Client: The target is a flavin reductase family protein from a Deltaproteobacteria bacterium, and the binder is a nanobody. Numbering simply counts along each chain as shown.

Target sequence: MWHYKDFIFGELPCIVTFVSVEVGGKQNIMTASGMFVSDAPPLIAISLSKESATHRLISKAKEFVVNIASTDQVGLAEKLGAIHGESVDKLKKFNILTEPASAIRSTRITNCFANLECKLIRSIKEGNYILYIGKVVAHKVRPKLKPLIWFENKYYRLGKKLA

Starting binder sequence: QVQLQESGGGLVEAGGSLRLSCLGSGLISGLILYGWFRQAPGKEREFVASIRRIDGSTNYADSVKGRFTISRDNAKNTVYLQMSSLKPEDTAVYYCAGKRFFAPDVWGQGTQVTVSS

A model of the two together, with the target as the first chain:
């Protein structure tokens, strides 16, 4: 429906994540994607807009949580994707429940498929975004939940197992 | 939430001009693209023009290139569609739309443009 040149990344299926961070009594959460970087050591990358408050907090905290959204969290993903730069406590506004992380100060979001607790390794400015590479120092997986997928401007669940 | 409201539609003679406006309200910083779409009676909604919020780059449907111009006014949170050399086949309801990351598109309610011969 949009012009084909506007769909350069429409063909890229993505996991949906909530990136959370806390430092100096301030906390923020924003929707993003995530990318595998390495398994030894375990590294993941996220890319955040320079317009977001979250990228500024990560630079100070030197840590963040990559919360892999579950299929039960489509509504939350939509709400967080619609709000940028807001300093209001999003956790209270959207009734987002959190739990303490096991290895870092930033909290984990409950009911996610997985939580990856990250120490910041490197940040790289590219265009209007900052790429953050994090070392996963702890993780939690909820095997009964399913990961949320974004593809062609829509949310999907995983289909049937093929192998 | 983001809301989009169109205005400026109406009746115009072929060869004439009309400017549509789309006022954005709420958290518009989450939009990556603004667009205009149109739907003629009995037809599918079709793309007209787009403008990328960050860098202002534009795309147009072939049927409107050279006749329509999309633009924006950041201070007013408003996107415009300047239509000129209008033809009867441009008759449609025109919709403003916004594309977001990880959320559905936002749509206005539409404004009627009627081009008489």
């Amino acid at each position: 429906m949009w012009h084909y040149k506007d769909f350069i990344f429409g063909e890229l299926p993505c996991i949906v994540t909530f990136v959370s961070v806390e430092v100096g009594g301030k906390q923020n959460i924003m929707t993003a994607s995530g990318m595998f970087v390495s398994d030894a050591p375990p590294l993941i990358a996220i890319s955040l807009s320079k317009e977001s408050a979250t990228h500024r907090l990560i630079s100070k905290a030197k840590e963040f949580v990559v919360n892999i959204a579950s299929t039960d969290q489509v509504g939350l993903a939509e709400k967080l994707g619609a709000i940028h730069g807001e300093s209001v406590d999003k956790l209270k506004k959207f009734n987002i429940l959190t739990e303490p992380a096991s290895a870092i100060r930033s909290t984990r979001i409950t009911n996610c498929f997985a939580n990856l607790e990250c120490k910041l390794i490197r940040s790289i400015k590219e265009g209007n975004y900052i790429l953050y590479i994090g070392k996963v120092v702890a993780h939690k997986v909820r095997p009964k939940l399913k990961p949320l997928i974004w593809f062609e401007n829509k949310y999907y669940r995983l289909g049937k197992k093929l192998a | 939430q983001v809301q989009l409201q169109e205005s400026g539609g109406g009746l115009v003679e072929a060869g004439g001009s009309l400017r549509l406006s789309c006022l954005g309200s709420g958290l518009i910083s989450g939009l990556i693209l603004y667009g205009w779409f149109r739907q003629a009676p009995g037809k599918e909604r079709e793309f007209v023009a787009s403008i990328r919020r960050i860098d202002g780059s534009t795309n147009y449907a072939d049927s409107v290139k050279g006749r329509f111009t999309i633009s924006r006014d950041n201070a007013k949170n408003t996107v415009y569609l300047q239509m000129s050399s209008l033809k009867p086949e441009d008759t449609a309801v025109y919709y403003c739309a916004g594309k977001r990351f990880f959320a559905p598109d936002v749509w206005g309610q539409g404004t009627q443009v009627t081009v008489s011969s």

Client: What does the site look like, and how far can these answers be trusted?

Consultant: Everything here is computed: both the structures and the verdicts on each replacement come from prediction, and no affinity has been measured. In the model, the target offers a greasy, aromatic patch with acidic spots around it. Near its start, Trp2 lies against the binder's Leu33, Phe37, Phe47, Ser50 and Ala97, while Asp6 forms a salt bridge with the binder's Arg52 and hydrogen bonds with Ser50 and Asn59. Glu51 pairs with the binder's Arg53. Further along, the target's Thr31, Ala32, Ser33 and Trp150 surround Phe102 from the binder's third loop.

Client: For the first round, what is glycine in place of Ser29 predicted to do to affinity for the target?

Consultant: It leaves it about the same, so serine stays. Ser29, in the binder's first loop, only grazes the target's Glu51 and His84, and glycine does likewise. Losing so small a side chain from the edge of the contact probably costs little.

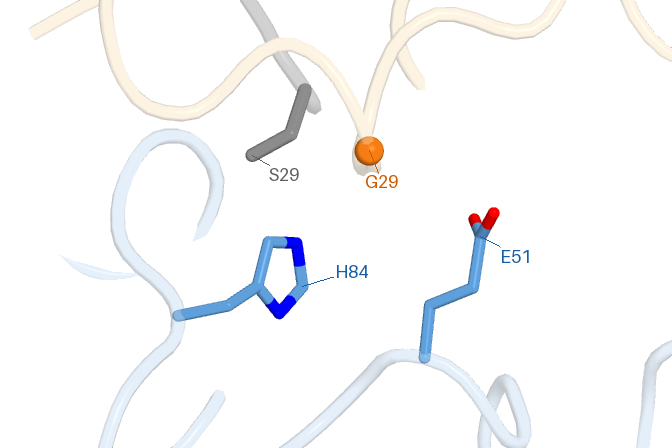
Glycine (orange) in place of the binder's Ser29 (gray), near the target's Glu51 and His84 (blue). Throughout, dashed lines are the polar contacts of just the one model drawn; some don't hold up in repeat predictions, and the text doesn't count them.

Client: Next, a triple replacement: aspartate in place of Gly30, serine in place of Leu33 and aspartate in place of Pro104. Is that variant a stronger binder than the running best?

Consultant: No, it is predicted to be weaker, and none of the three is kept. Leu33 lies against the target's Trp2 and Asp6, Pro104 covers Glu78, and Gly30 just brushes His84. The variant's own placement is too uncertain to read contacts from. One likely factor is that small or charged side chains replace greasy ones, but the three changes can't be separated.

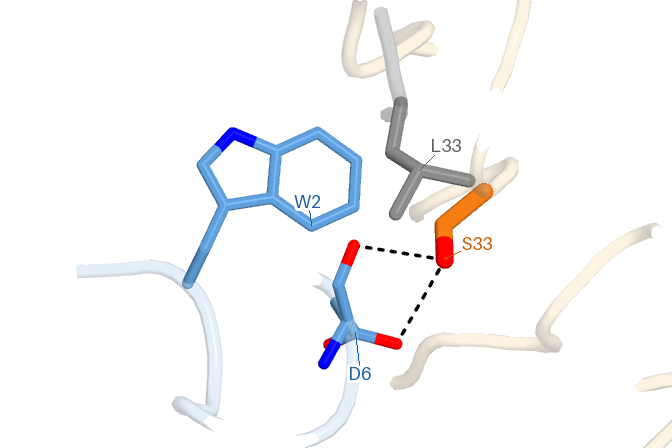
Serine in place of the binder's Leu33, with the target's Trp2 and Asp6.

Client: Does pairing glutamine in place of Ile54 with phenylalanine in place of Arg100 help or hurt binding?

Consultant: It helps, by prediction, and both replacements join the running best. In the second loop, Gln54 rests on the target's Asn128 just as Ile54 did. In the third loop, Arg100 made only glancing contact with Ala82 and Asn153, whereas Phe100 settles against Ala82. Nearby, the binder's Lys99 now reaches Ile8, and Pro104 adds Trp150 and Tyr155. An aromatic ring plausibly suits Ala82 better than a charged chain does, though the pair was only tried together.

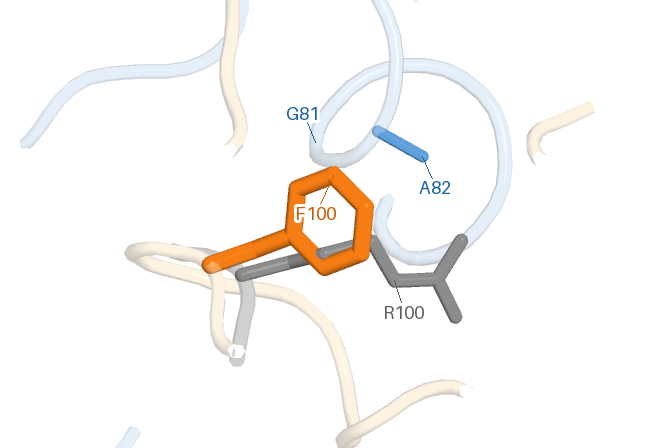
Phenylalanine in place of the binder's Arg100, beside the target's Gly81 and Ala82.

Client: I'm tempted to drop the next round's variant: serine in place of Gly30, serine in place of Arg53 and aspartate in place of Gln54. Would that mean missing a better binder?

Consultant: No, drop it; predicted binding falls a long way. In the running best, Arg53 forms a salt bridge with the target's Glu51, and Gln54 sits on Asn128. Serine carries no charge to pair with Glu51, which may explain part of the loss. The model can't place this variant reliably, so the shares of the three changes stay unknown.

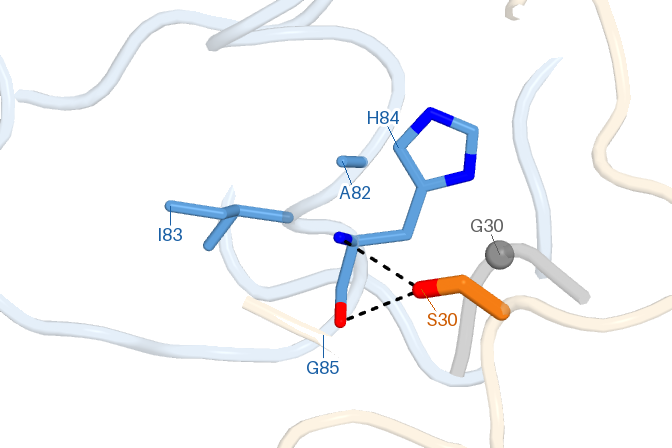
Serine in place of the binder's Gly30, near the target's Ala82, Ile83, His84 and Gly85.

Client: Does the combination of asparagine in place of Ser29, arginine in place of Gly35 and tyrosine in place of Gly98 weaken the interaction?

Consultant: Yes, a large weakening is predicted, and the running best stands. There, Ser29 uses its side chain to hydrogen-bond the backbone of the target's Gly85, while Gly35 and Gly98 both lie close to Trp2 with only slight contact. Putting two bulky side chains where glycines sit probably crowds that area. No dependable pose exists for the variant, so this remains a guess about the group.

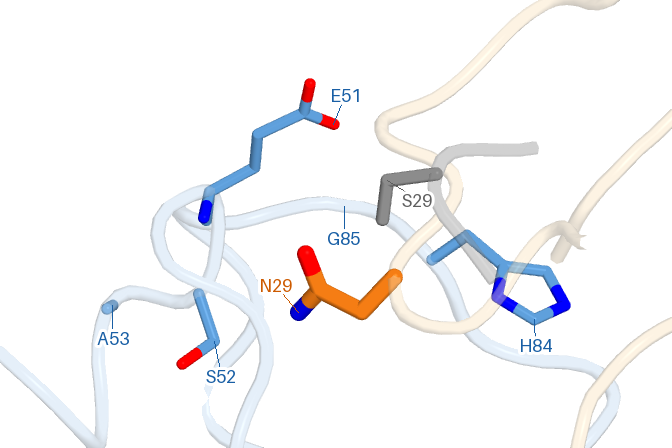
Asparagine in place of the binder's Ser29, with the target's Glu51, Ser52, Ala53, His84 and Gly85.

Client: What should leucine in place of Arg52, together with tryptophan in place of Phe101, do to affinity?

Consultant: It is predicted to reduce it, so neither is adopted. Arg52's side chain hydrogen-bonds the backbone of the target's Phe7 in the running best; Leu52 finds no lasting partner. Trp101 does well by itself, touching Phe7 as well as the Phe9 that Phe101 already met. Elsewhere, though, the binder's Phe47 and Ser50 come off Trp2, and Asn59 leaves His3. Leucine cannot replace arginine's polar bond, a plausible contributor, but the two changes came as a pair.

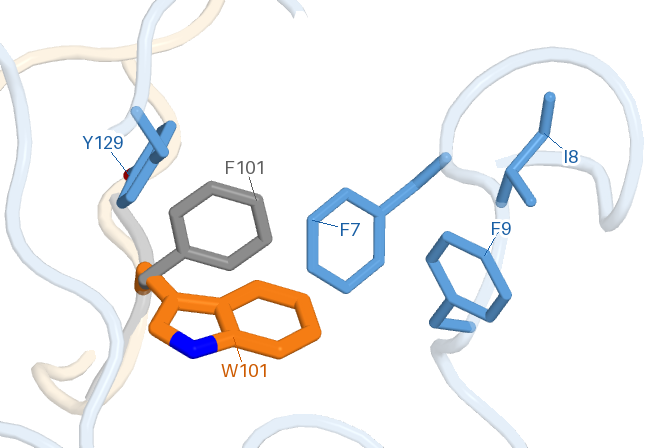
Tryptophan in place of the binder's Phe101, with the target's Phe7, Ile8, Phe9 and Tyr129.

Client: Is the variant with tyrosine in place of Arg53, tyrosine in place of Phe102 and glycine in place of Ala103 stronger than the running best?

Consultant: No, it is predicted to be much weaker. Arg53 again gives up its salt bridge with the target's Glu51. Phe102 is surrounded by Cys14, Thr31, Ala32, Ser33 and Trp150, and its backbone hydrogen-bonds Tyr155; Ala103 rests on Gly81. The lost charge at position 53 is a reasonable suspect. With no trustworthy pose, tyrosine at 102 can't be blamed on this evidence.

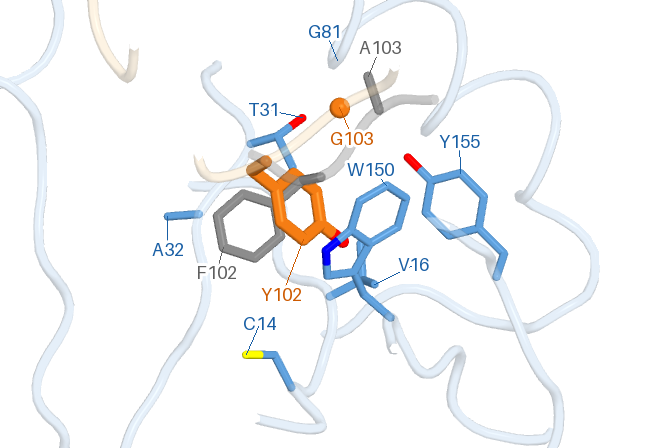
Tyrosine in place of the binder's Phe102 and glycine in place of Ala103, with the target's Cys14, Val16, Thr31, Ala32, Gly81, Trp150 and Tyr155.

Client: Arginine in place of Gly98, serine in place of Lys99 and tyrosine in place of Phe101: does that set help or hurt?

Consultant: It hurts, and the predicted drop is large. Gly98 skims the target's Trp2, Lys99 lies along Trp2 and Ile8, and Phe101 meets Phe9. Serine is much shorter than lysine, so it probably can't cover the same surface. Where the variant's side chains would end up is unclear, and the three effects can't be told apart.

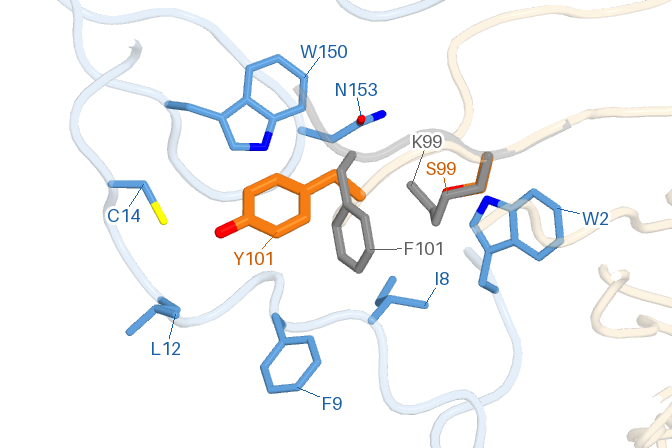
Tyrosine in place of the binder's Phe101 and serine in place of Lys99, laid onto the earlier design's pose, with the target's Trp2, Ile8, Phe9, Leu12, Cys14, Trp150 and Asn153.

Client: Aspartate in place of Phe101 is a single replacement. If I drop it, do I miss a better binder?

Consultant: No, it is expected to bind about as well as the running best, which keeps phenylalanine. Asp101 still touches the target's Phe9, though the neighboring Lys99 loses its contact with Ile8. That such a different side chain changes so little suggests the ring of Phe101 contributes little.

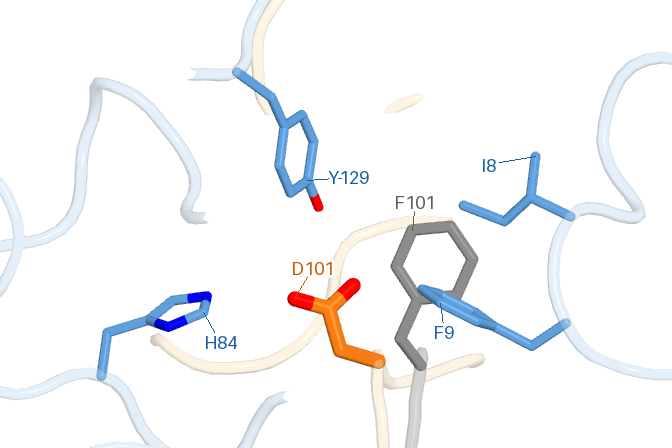
Aspartate in place of the binder's Phe101, with the target's Ile8, Phe9, His84 and Tyr129.

Client: Does glutamine in place of Gly30, with arginine in place of Gln54, weaken the interaction?

Consultant: Yes, and by a wide margin in the predictions, so both are left out. Gly30 barely meets the target's His84, and Gln54 lies on Asn128. Those modest contacts don't account for so large a fall, and the variant's pose is too poorly defined to supply the missing reason.

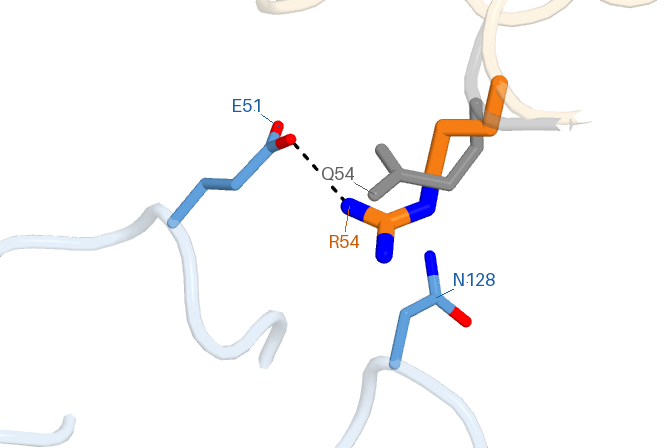
Arginine in place of the binder's Gln54, with the target's Glu51 and Asn128.

Client: What does the trio of proline in place of Leu27, glutamine in place of Phe101 and tyrosine in place of Phe102 do to affinity?

Consultant: It is predicted to raise it, and all three replacements enter the running best. Pro27 keeps Leu27's contact with the target's Ile83 and adds Glu86. Gln101 gives up Phe9, but its backbone now hydrogen-bonds Trp150. Tyr102 keeps every contact Phe102 had, including the backbone bond to Tyr155, presumably because it is also aromatic and similar in size. The binder's Asp105 also gains a backbone bond to Asn153. Which change matters most is not resolved.

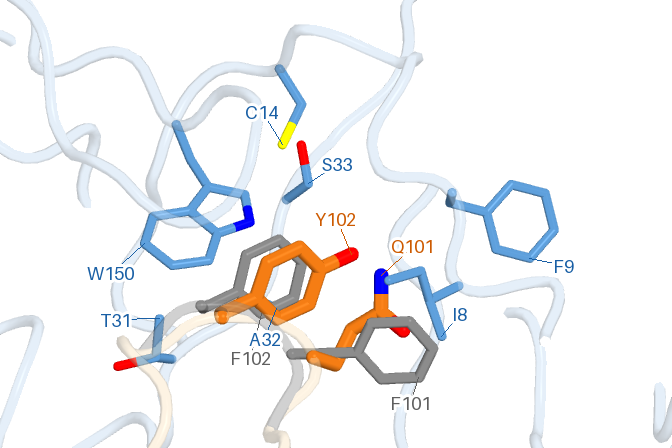
Tyrosine in place of the binder's Phe102 and glutamine in place of Phe101, with the target's Ile8, Phe9, Cys14, Thr31, Ala32, Ser33 and Trp150.

Client: Is a variant with lysine in place of Ala97, lysine in place of Phe100 and alanine in place of Tyr102 stronger than the running best?

Consultant: No, it is predicted to be far weaker. Ala97 lies against the target's Trp2, Phe100 against Ala82, and Tyr102 among Cys14, Thr31, Ala32, Ser33 and Trp150. Alanine is too small to fill the space a tyrosine ring takes up, a likely part of the damage. The prediction doesn't settle on a pose, and the lysines may share the blame.

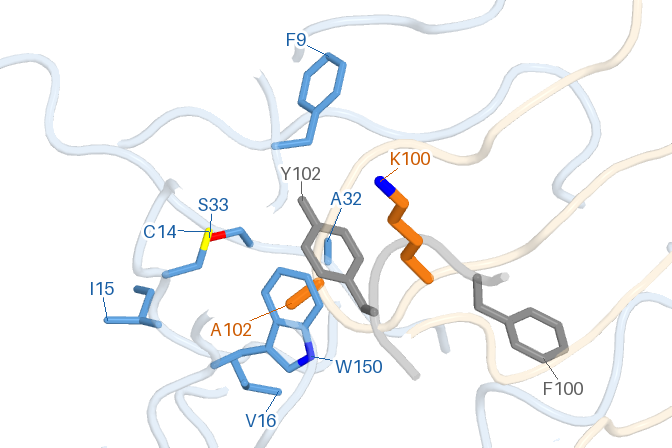
Alanine in place of the binder's Tyr102 and lysine in place of Phe100, with the target's Phe9, Cys14, Ile15, Val16, Ala32, Ser33 and Trp150.

Client: Does glutamate in place of Ala97, alongside serine in place of Gln101, help or hurt?

Consultant: It hurts badly, according to the predictions, and the running best is unchanged. Ala97 is a small residue against the target's Trp2, and a larger, charged side chain probably fits poorly there. Gln101 bonds Trp150 through its backbone, which serine could in principle also do. Without a clear pose, the split between the two remains open.

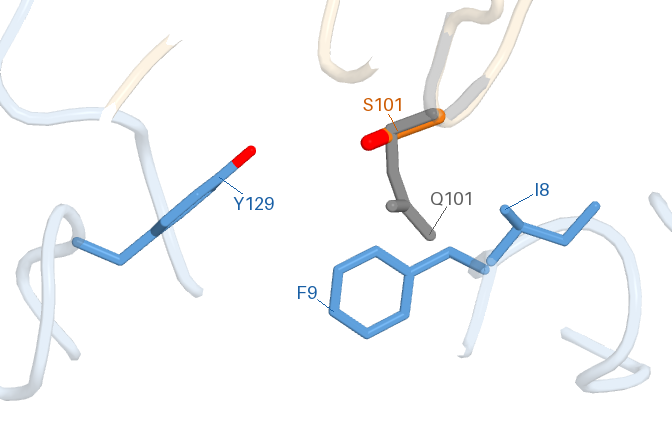
Serine in place of the binder's Gln101, with the target's Ile8, Phe9 and Tyr129.

Client: Asparagine in place of Ser50 looks mild. Would dropping it lose a better binder?

Consultant: No, drop it; a large decline in binding is predicted from this one change. Asn50 still contacts the target's Trp2 and hydrogen-bonds Asp6, as Ser50 does. The losses are next door: Arg52 no longer bonds the backbone of Phe7, and Lys99 no longer bonds Asn153. The bulkier asparagine may be pushing its neighbors out of place.

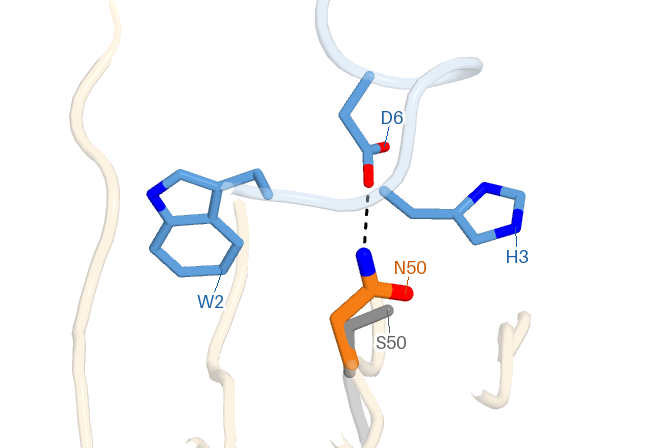
Asparagine in place of the binder's Ser50, with the target's Trp2, His3 and Asp6.

Client: Does glutamine in place of Asn59 weaken the interaction?

Consultant: No, the interaction is predicted to tighten, and Gln59 is carried forward. Asn59 touches the target's His3 and hydrogen-bonds Asp6. Gln59 lies against both residues, though that hydrogen bond no longer appears. The longer side chain may simply cover more of the surface, and since nothing else changed, the gain belongs to this replacement.

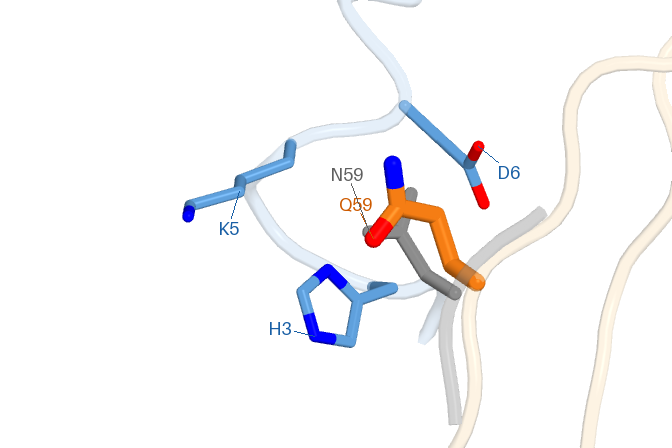
Glutamine in place of the binder's Asn59, with the target's His3, Lys5 and Asp6.

Client: That was the last round. Which design comes out on top?

Consultant: The running best after Gln59, which is predicted to be far better than the start, with a modelled interface of moderate confidence. It carries Pro27, Gln54, Gln59, Phe100, Gln101 and Tyr102.

Final binder sequence: QVQLQESGGGLVEAGGSLRLSCLGSGPISGLILYGWFRQAPGKEREFVASIRRQDGSTQYADSVKGRFTISRDNAKNTVYLQMSSLKPEDTAVYYCAGKFQYAPDVWGQGTQVTVSS

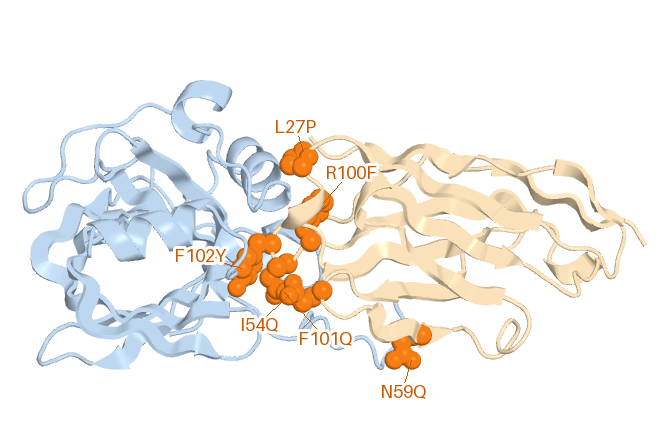
The whole final complex, with the target in pale blue, the binder in pale orange and the side chains that differ from the start as orange spheres.

Client: So what does this target want from a binder?

Consultant: The predictions favor a greasy, closely fitted center with polar and charged contacts around it. Around the target's Trp2, they favor Leu33, Phe37 and Phe47, with small residues at 35, 50, 97 and 98. Position 50 is the clearest case, since asparagine alone is costly; larger residues at the other three fail only in combinations.

For the pocket lined by Thr31, Ala32 and Trp150, an aromatic residue at 102 is favored. Phenylalanine and tyrosine make the same contacts, while alanine appears only in a failing group. Phe100 against Ala82 and Pro104 near Trp150 also look worth keeping, with similar doubt.

At the acidic spots, Arg53 suits Glu51, and both variants lacking it do much worse, though never as single changes. Near His3 and Asp6, glutamine at 59 is favored on its own evidence. Gln54 belongs to a winning pair, while aspartate and arginine there appear only in losing groups.

Position 101 is more forgiving, as aspartate alone changes little, and so is 29, where glycine does as well as serine. What the predictions advise against is bulk or charge beside Trp2, losing the ring at 102, and giving up the positive charge at 53.